# Designing a minibinder around a loop phenylalanine

A phenylalanine sits in a loop of our target, a pyridoxamine 5'-phosphate oxidase family protein from Actinomycetes, with a methionine on a nearby helix. A helical minibinder of 93 residues lies across both. Every structure and binding effect here is a computed estimate, not a measurement.

Target sequence: MTADQRMEHFSEAEALALVGTVPFGRIVFSRFALPAVHVVNFKLDGRDIVFRTRKGSMFAAGVADTVVAFEVDRIDERARTGWTVTFLGRAKLVTDPAEKERLAGLGIDTWAPGERNYFIKITTQTVVGRRIPHADDDTDHGKDGKDGNDGEGGN

Starting binder: MDEREDFLEGLELSRRALRRIIREARLDPERWRRRLDREFDELVREGEEKLAEIAEVEDDEEKHRLMVEFQREYNARAEEIRRAVVRAARARQ

In silico complex, binder last:
């Protein structure tokens, strides 16, 4: 019996729905023979990941036309629950003006200063989602059960 | 010049990781550590010159294209060095 038996996989549709509720993810790529990780604001475009960038940056150039991983999660440390979703796909700088205009409409925020007028899209090849279920806590059986257990007819 | 600093830092991290492999595999430091340092010093010298040239390019499309070619080249060269070190380390097992 291993810890993996407590992790639950979920469908791609469920994974995409959860990912859509979170503003940050992590892109994982190769740089000079080592893994590198960057945190970015992103939005989904269907099943694809889109985030903003400065054109000419080393980061944009380093991921262009490569296969990358993208990870999104939400962990509630207090409840010890959460989920993680990992995407694998090919990243490309968006060059088509019509596509750039369409993606600008997604409302991708950036917390970093400076203007980021270009986009990288990860065309998703695979999506894997896992969740940490609630511990078997003794408090929740839901309110869907009916309890008629007290004696409103006492005497 | 953030791009130059990022390049130098990335190469230094790669160099350190490979020095560790050389040390842990007990590869001959006279041969392998010197080779590694010589190869990375050349990557730094050549890369800084190329980045300075790319920085002078005014057209954003061309600058991006040149940076993509730069990253592909230097990633491939670093990877080639890594493969040589790893192959040597495996041959000692």
């Amino acid at each position: 019996m291993t810890a993996d038996q407590r992790m639950e996989h979920f469908s791609e549709a469920e994974a995409l729905a959860l990912v859509g509720t979170v503003p940050f993810g992590r892109i994982v790529f190769s740089r000079f023979a080592l893994p590198a990780v960057h945190v970015v604001n992103f939005k989904l475009d269907g099943r694809d990941i889109v985030f903003r960038t400065r054109k000419g940056s080393m980061f944009a150039a380093g991921v262009a036309d490569t296969v990358v991983a993208f990870e999104v999660d939400r962990i509630d440390e207090r409840a010890r629950t959460g989920w993680t979703v990992t995407f694998l796909g090919r990243a490309k700088l968006v060059t088509d003006p019509a596509e750039k205009e369409r993606l600008a409409g997604l409302g991708i925020d950036t917390w970093a200063p400076g203007e980021r007028n270009y986009f990288i899209k990860i065309t998703t090849q695979t999506v894997v989602g896992r969740r940490i279920p609630h511990a078997d806590d003794d408090t929740d059986h839901g309110k869907d059960g009916k309890d008629g257990n007290d004696g409103e007819g006492g005497n | 010049m953030d791009e130059r600093e990022d390049f130098l830092e990335g190469l230094e991290l790669s160099r350190r990781a490979l020095r560790r492999i050389i040390r842990e595999a007990r590869l001959d430091p006279e041969r392998w550590r010197r080779r590694l340092d010589r190869e990375f010093d050349e990557l730094v010298r050549e890369g800084e010159e190329k980045l300075a040239e790319i920085a002078e390019v005014e057209d954003d499309e061309e600058k991006h294209r040149l940076m993509v070619e730069f990253q592909r080249e230097y990633n491939a060269r670093a990877e080639e060095i890594r493969r040589a070190v790893v192959r040597a380390a495996r041959a000692r097992q």

Substitutions always belong to the binder, and each design is compared with the incumbent, the best so far.

## 1. F7Y

Binder F7, in helix 1, rests against target F32 and M58. How does F7Y affect binding?

Prediction: Impaired binding. Y7 keeps both partners, while binder R72 loses its salt bridge to target D65. The hydroxyl may suit these nonpolar neighbours poorly, though the contacts give no clear cause.

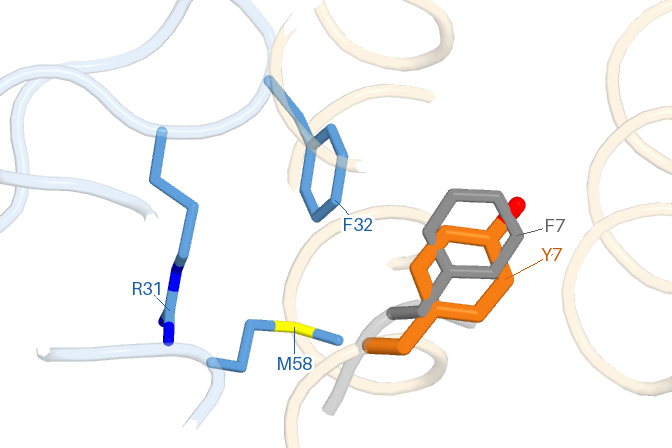
F7Y near target R31, F32 and M58, with the old side chain gray, the new one orange and target residues blue. Throughout, dashed lines are the polar contacts of just the one model drawn; the description keeps to bonds found in a majority of the models.

## 2. Q71Y

Binder Q71, in helix 3, hydrogen-bonds to the backbone of target M58 and touches M58, A61 and G62. Does Q71Y bind more tightly or more loosely?

Prediction: More tightly, making this the incumbent. Y71 keeps those neighbours, adds target F32 and hydrogen-bonds to the S30 backbone instead. Its ring probably bridges the target's loop and helix while still offering a polar tip.

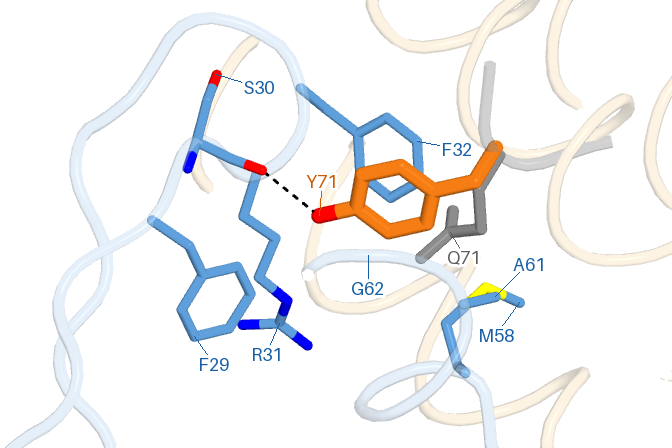
Q71Y among target S30, F32, M58, A61 and G62.

## 3. E3D+F7M+L13F

In helix 1, E3 pairs with target R54 and touches S57 and M58, F7 meets F32, and L13 grazes R31 and L34. Does E3D+F7M+L13F compromise binding?

Prediction: Yes, it does. D3 preserves its contacts, M7 adds target M58, and F13 only skims L34. Binder D6 loses its backbone hydrogen bond to target R31, but no single substitution can be blamed.

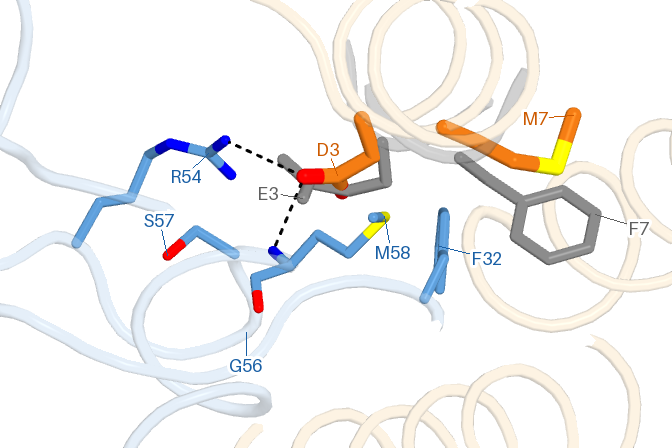
E3D+F7M beside target F32, R54, S57 and M58.

## 4. R4V+K63F

Binder R4, in helix 1, has no lasting target contact, and K63, in helix 3, brushes target G56. What follows from R4V+K63F?

Prediction: Improved binding, and both substitutions carry forward. V4 remains uninvolved, while F63 settles onto target G56. Glycine leaves room for a ring to lie against the backbone, a plausible benefit, although F63 is not tested alone.

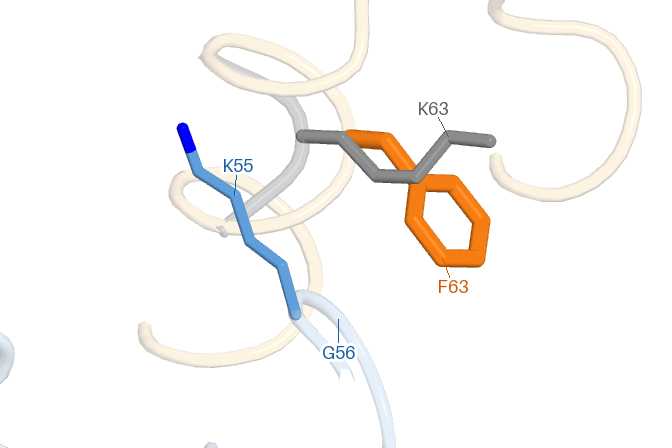
K63F beside target K55 and G56.

## 5. M1F+E61D+A78G

The binder's terminal M1 grazes target R54. In helix 3, E61 grazes K55 and A78 meets F32. Does M1F+E61D+A78G tighten or loosen binding?

Prediction: It loosens it greatly. The binder shifts, F1 has no stable partner, D61 hydrogen-bonds to target T95, and G78 scarcely reaches F32. Glycine may both remove packing and weaken the helix.

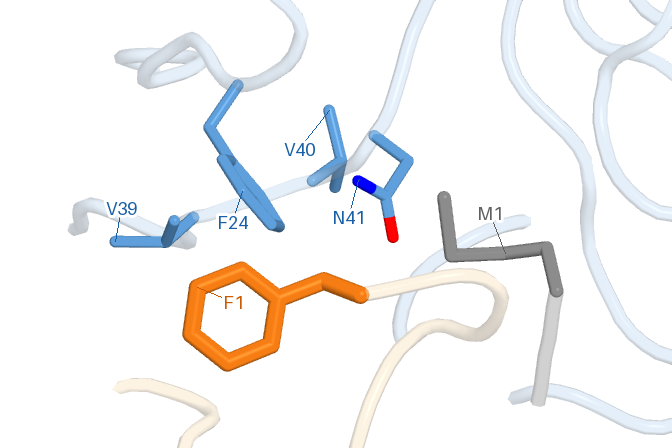
M1F near target F24, V39, V40 and N41, with the old binder laid onto the new pose.

## 6. M1G+N75T

Binder M1 grazes target R54. N75, in helix 3, touches F32 and hydrogen-bonds to S30 and the backbone of F32 and A33. Does binding suffer with M1G+N75T?

Prediction: Yes, severely. G1 holds no contact, and T75 loses the hydrogen bonds and only brushes target F32. Threonine probably cannot replace an amide that both donates and accepts, though M1G may contribute.

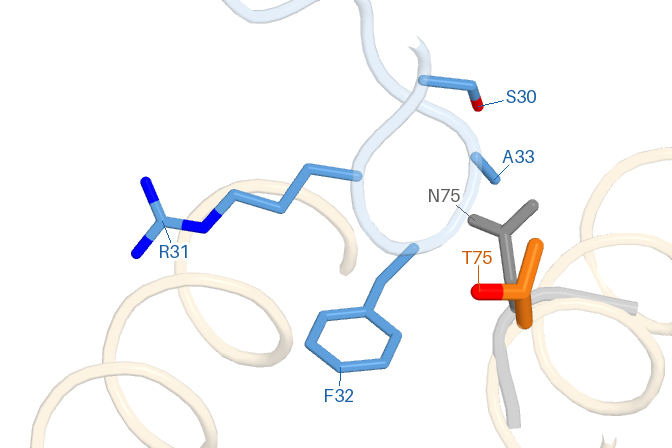
N75T against the target stretch from S30 to A33.

## 7. M1D+F7Y+Y74N

Binder M1 skims target R54, while F7 and helix 3's Y74 both lean on F32. What is the effect of M1D+F7Y+Y74N?

Prediction: Greatly impaired binding. D1 finds no partner, Y7 touches target F32 and M58, and N74 hardly reaches F32. Losing an aromatic neighbour of F32 may compound the cost already seen for F7Y.

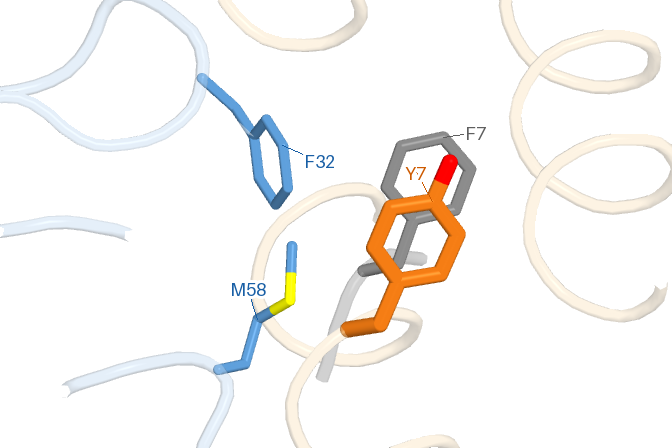
F7Y beside target F32 and M58.

## 8. K50L

Binder K50, in helix 2, makes no persistent target contact. Is K50L a tighter or looser binder?

Prediction: Neither; it binds about as well, and the incumbent stays. L50 also stays clear of the target, which probably explains the indifference.

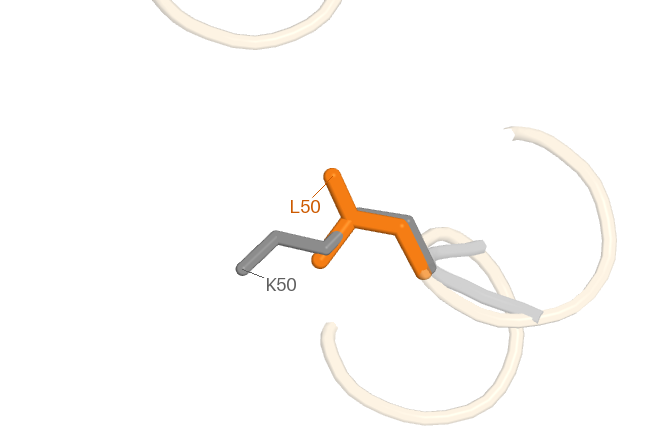
K50L, with no target residue close enough to draw.

## 9. F7Y+D60Y+E61W

Binder F7 touches target F32. In helix 3, D60 lies against K55 and E61 grazes it. Does F7Y+D60Y+E61W harm binding?

Prediction: Yes, greatly. Y7 keeps target F32, Y60 meets K55, L93 and Y118, and W61 meets L93 and T95. Yet binder Y74 leaves F32. The added packing may not repay that loss or the removal of acids near a lysine.

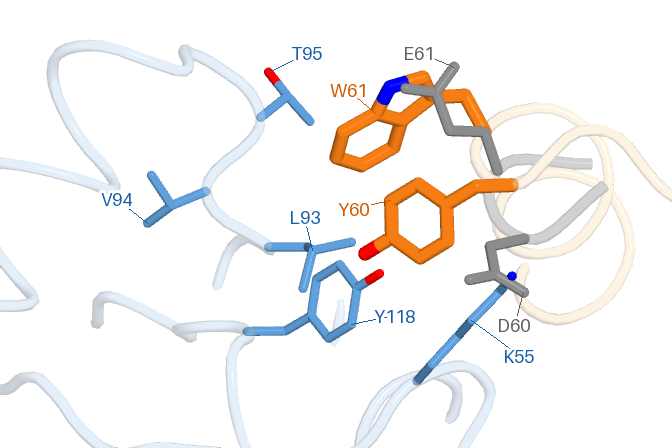
D60Y+E61W near target K55, L93, T95 and Y118.

## 10. L11I+N75Q

Binder L11, in helix 1, touches target F32, and N75 hydrogen-bonds along the same loop. How does L11I+N75Q fare?

Prediction: Impaired binding. I11 still touches target F32, and Q75 keeps the hydrogen bonds. The contacts do not explain the decline; a longer amide or altered branching may fit less comfortably.

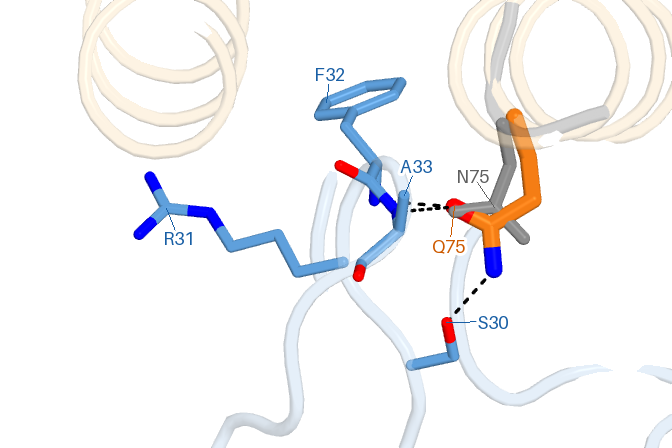
N75Q beside target S30, R31, F32 and A33.

## 11. V44A+K50L+V68I

Binder V44 and K50, in helix 2, have no regular target partners, while V68, in helix 3, touches target A61. Does V44A+K50L+V68I strengthen or weaken binding?

Prediction: It strengthens it, and this design becomes the incumbent. A44 and L50 stay off the interface, I68 meets target A64, and binder F70 gains M58. Since K50L alone changes little, isoleucine's extra bulk or helix repacking around A44 may be responsible.

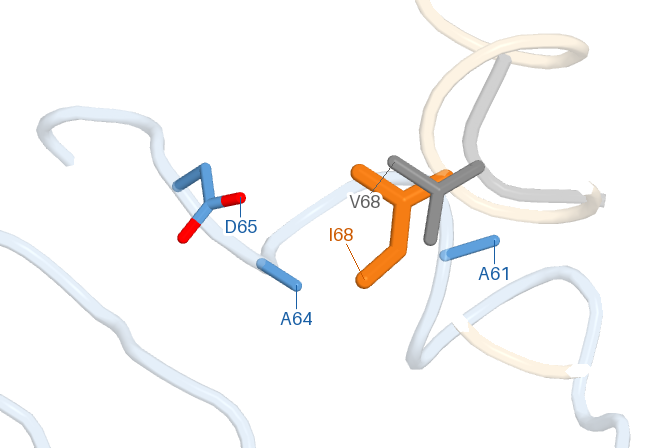
V68I near target A61, A64 and D65.

## 12. L11A+R72S

Binder L11 rests on target F32, and R72, in helix 3, skims A64 and D65. Is binding compromised by L11A+R72S?

Prediction: Yes, heavily. A11 scarcely reaches target F32, S72 holds no contact, and binder L51 leaves M58. Alanine probably leaves a gap beside the ring, though R72S may share the cost.

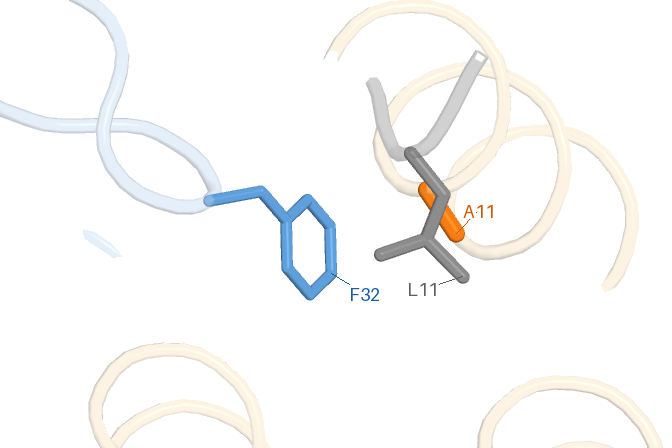
L11A beside target F32.

## 13. D6E+L11E

Binder D6, in helix 1, forms a salt bridge and a backbone hydrogen bond with target R31 and touches M58. L11 meets F32. What does D6E+L11E do?

Prediction: Greatly impaired binding. E6 trades target R31 for R54, binder E3 loses its hold on S57 and M58, and E11 only grazes F32. A charge likely makes a poor neighbour for that ring.

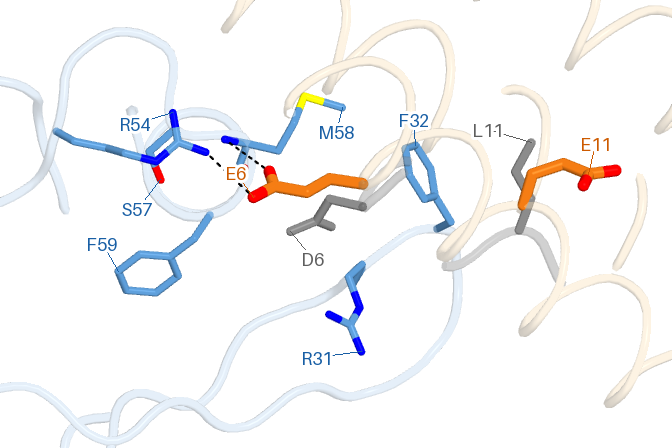
D6E+L11E near target R31, F32, R54 and M58.

## 14. S14Q

Binder S14, in helix 1, hydrogen-bonds to the backbone of target F32. Does S14Q hold more tightly or more loosely?

Prediction: More loosely. Q14 keeps the bond and adds target L34, but binder R82 loses A33. The longer side chain may crowd the loop.

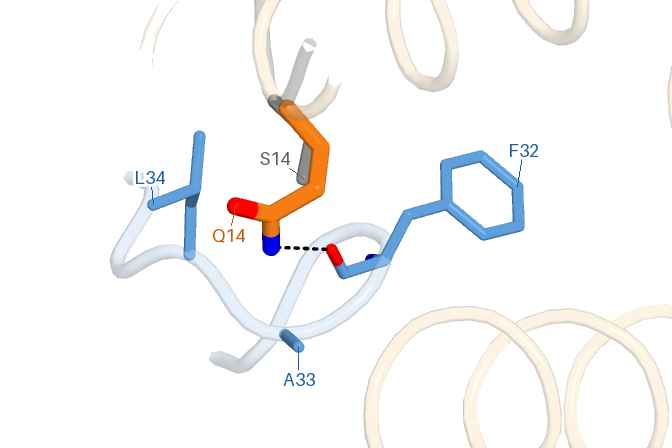
S14Q beside target F32, A33 and L34.

## 15. D6E+D60N

Binder D6 pairs with target R31, while D60 pairs with K55 and hydrogen-bonds to Y118. Does D6E+D60N set binding back?

Prediction: Yes, it does. E6 again switches to target R54, and binder E9 also loses R31. N60 hydrogen-bonds to K55 and Y118 but cannot form a salt bridge. Weaker charge pairing at either site could explain the result.

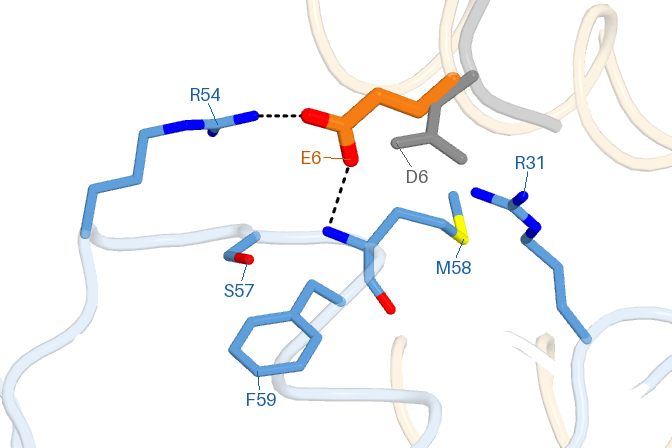
D6E near target R31, R54 and M58.

## 16. F7L+F70Q

Binder F7 touches target F32, and F70, in helix 3, touches M58. How does binding respond to F7L+F70Q?

Prediction: Greatly impaired binding. L7 reaches both target residues, but Q70 keeps no contact, and binder N75 loses its bond to S30. Removing both rings may loosen the nonpolar centre of the interface.

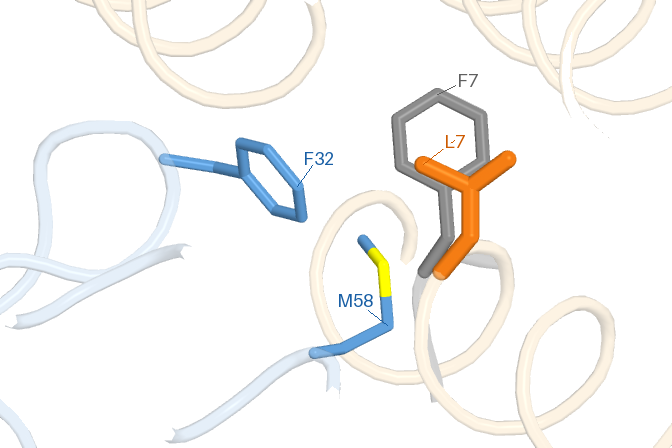
F7L beside target F32 and M58.

## 17. M1Y

Binder M1 now makes a backbone hydrogen bond with target R54. Is M1Y tighter or looser?

Prediction: Neither; it binds about as well, and the incumbent stays. Y1 lies against target R54 in place of the hydrogen bond, perhaps an even exchange at a flexible chain end.

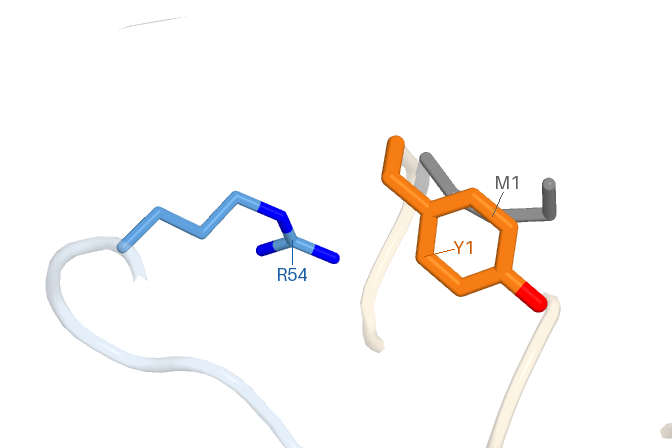
M1Y beside target R54.

## What this target wants

The best design is design 11, carrying R4V+V44A+K50L+K63F+V68I+Q71Y. It is predicted to bind far better than the start, with a confidently modelled interface.

Final binder: MDEVEDFLEGLELSRRALRRIIREARLDPERWRRRLDREFDELAREGEELLAEIAEVEDDEEFHRLMIEFYREYNARAEEIRRAVVRAARARQ

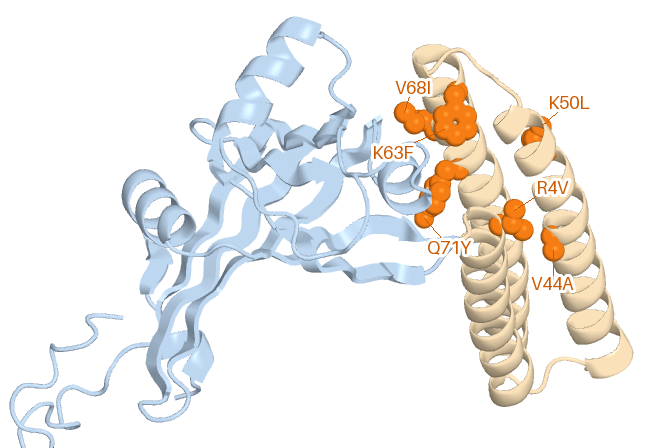
The final complex, with the target pale blue, the binder pale orange and side chains that differ from the start as orange spheres.

The predictions favor nonpolar cover for target F32, from binder F7, L11, Y74 and A78, and for target M58, from L51, M67 and F70. Tyrosine at binder position 71 spans both and is the only gain traced to a single substitution. F63 and I68 add packing at the edge, with their credit shared.

Around this centre, the predictions favor compact polar side chains, S14 and N75, for hydrogen bonds to the target's loop. They also favor acids facing its positive charges: binder E3 at R54, D6 and E9 at R31, and D60 at K55.

Avoid shrinking or adding polarity to the nonpolar cover, lengthening binder residues 6, 14 and 75, or replacing the acids at 60 and 61 with bulky rings. Most of these cautions rest on combined substitutions, so they are inferences about the site more than verdicts on single residues.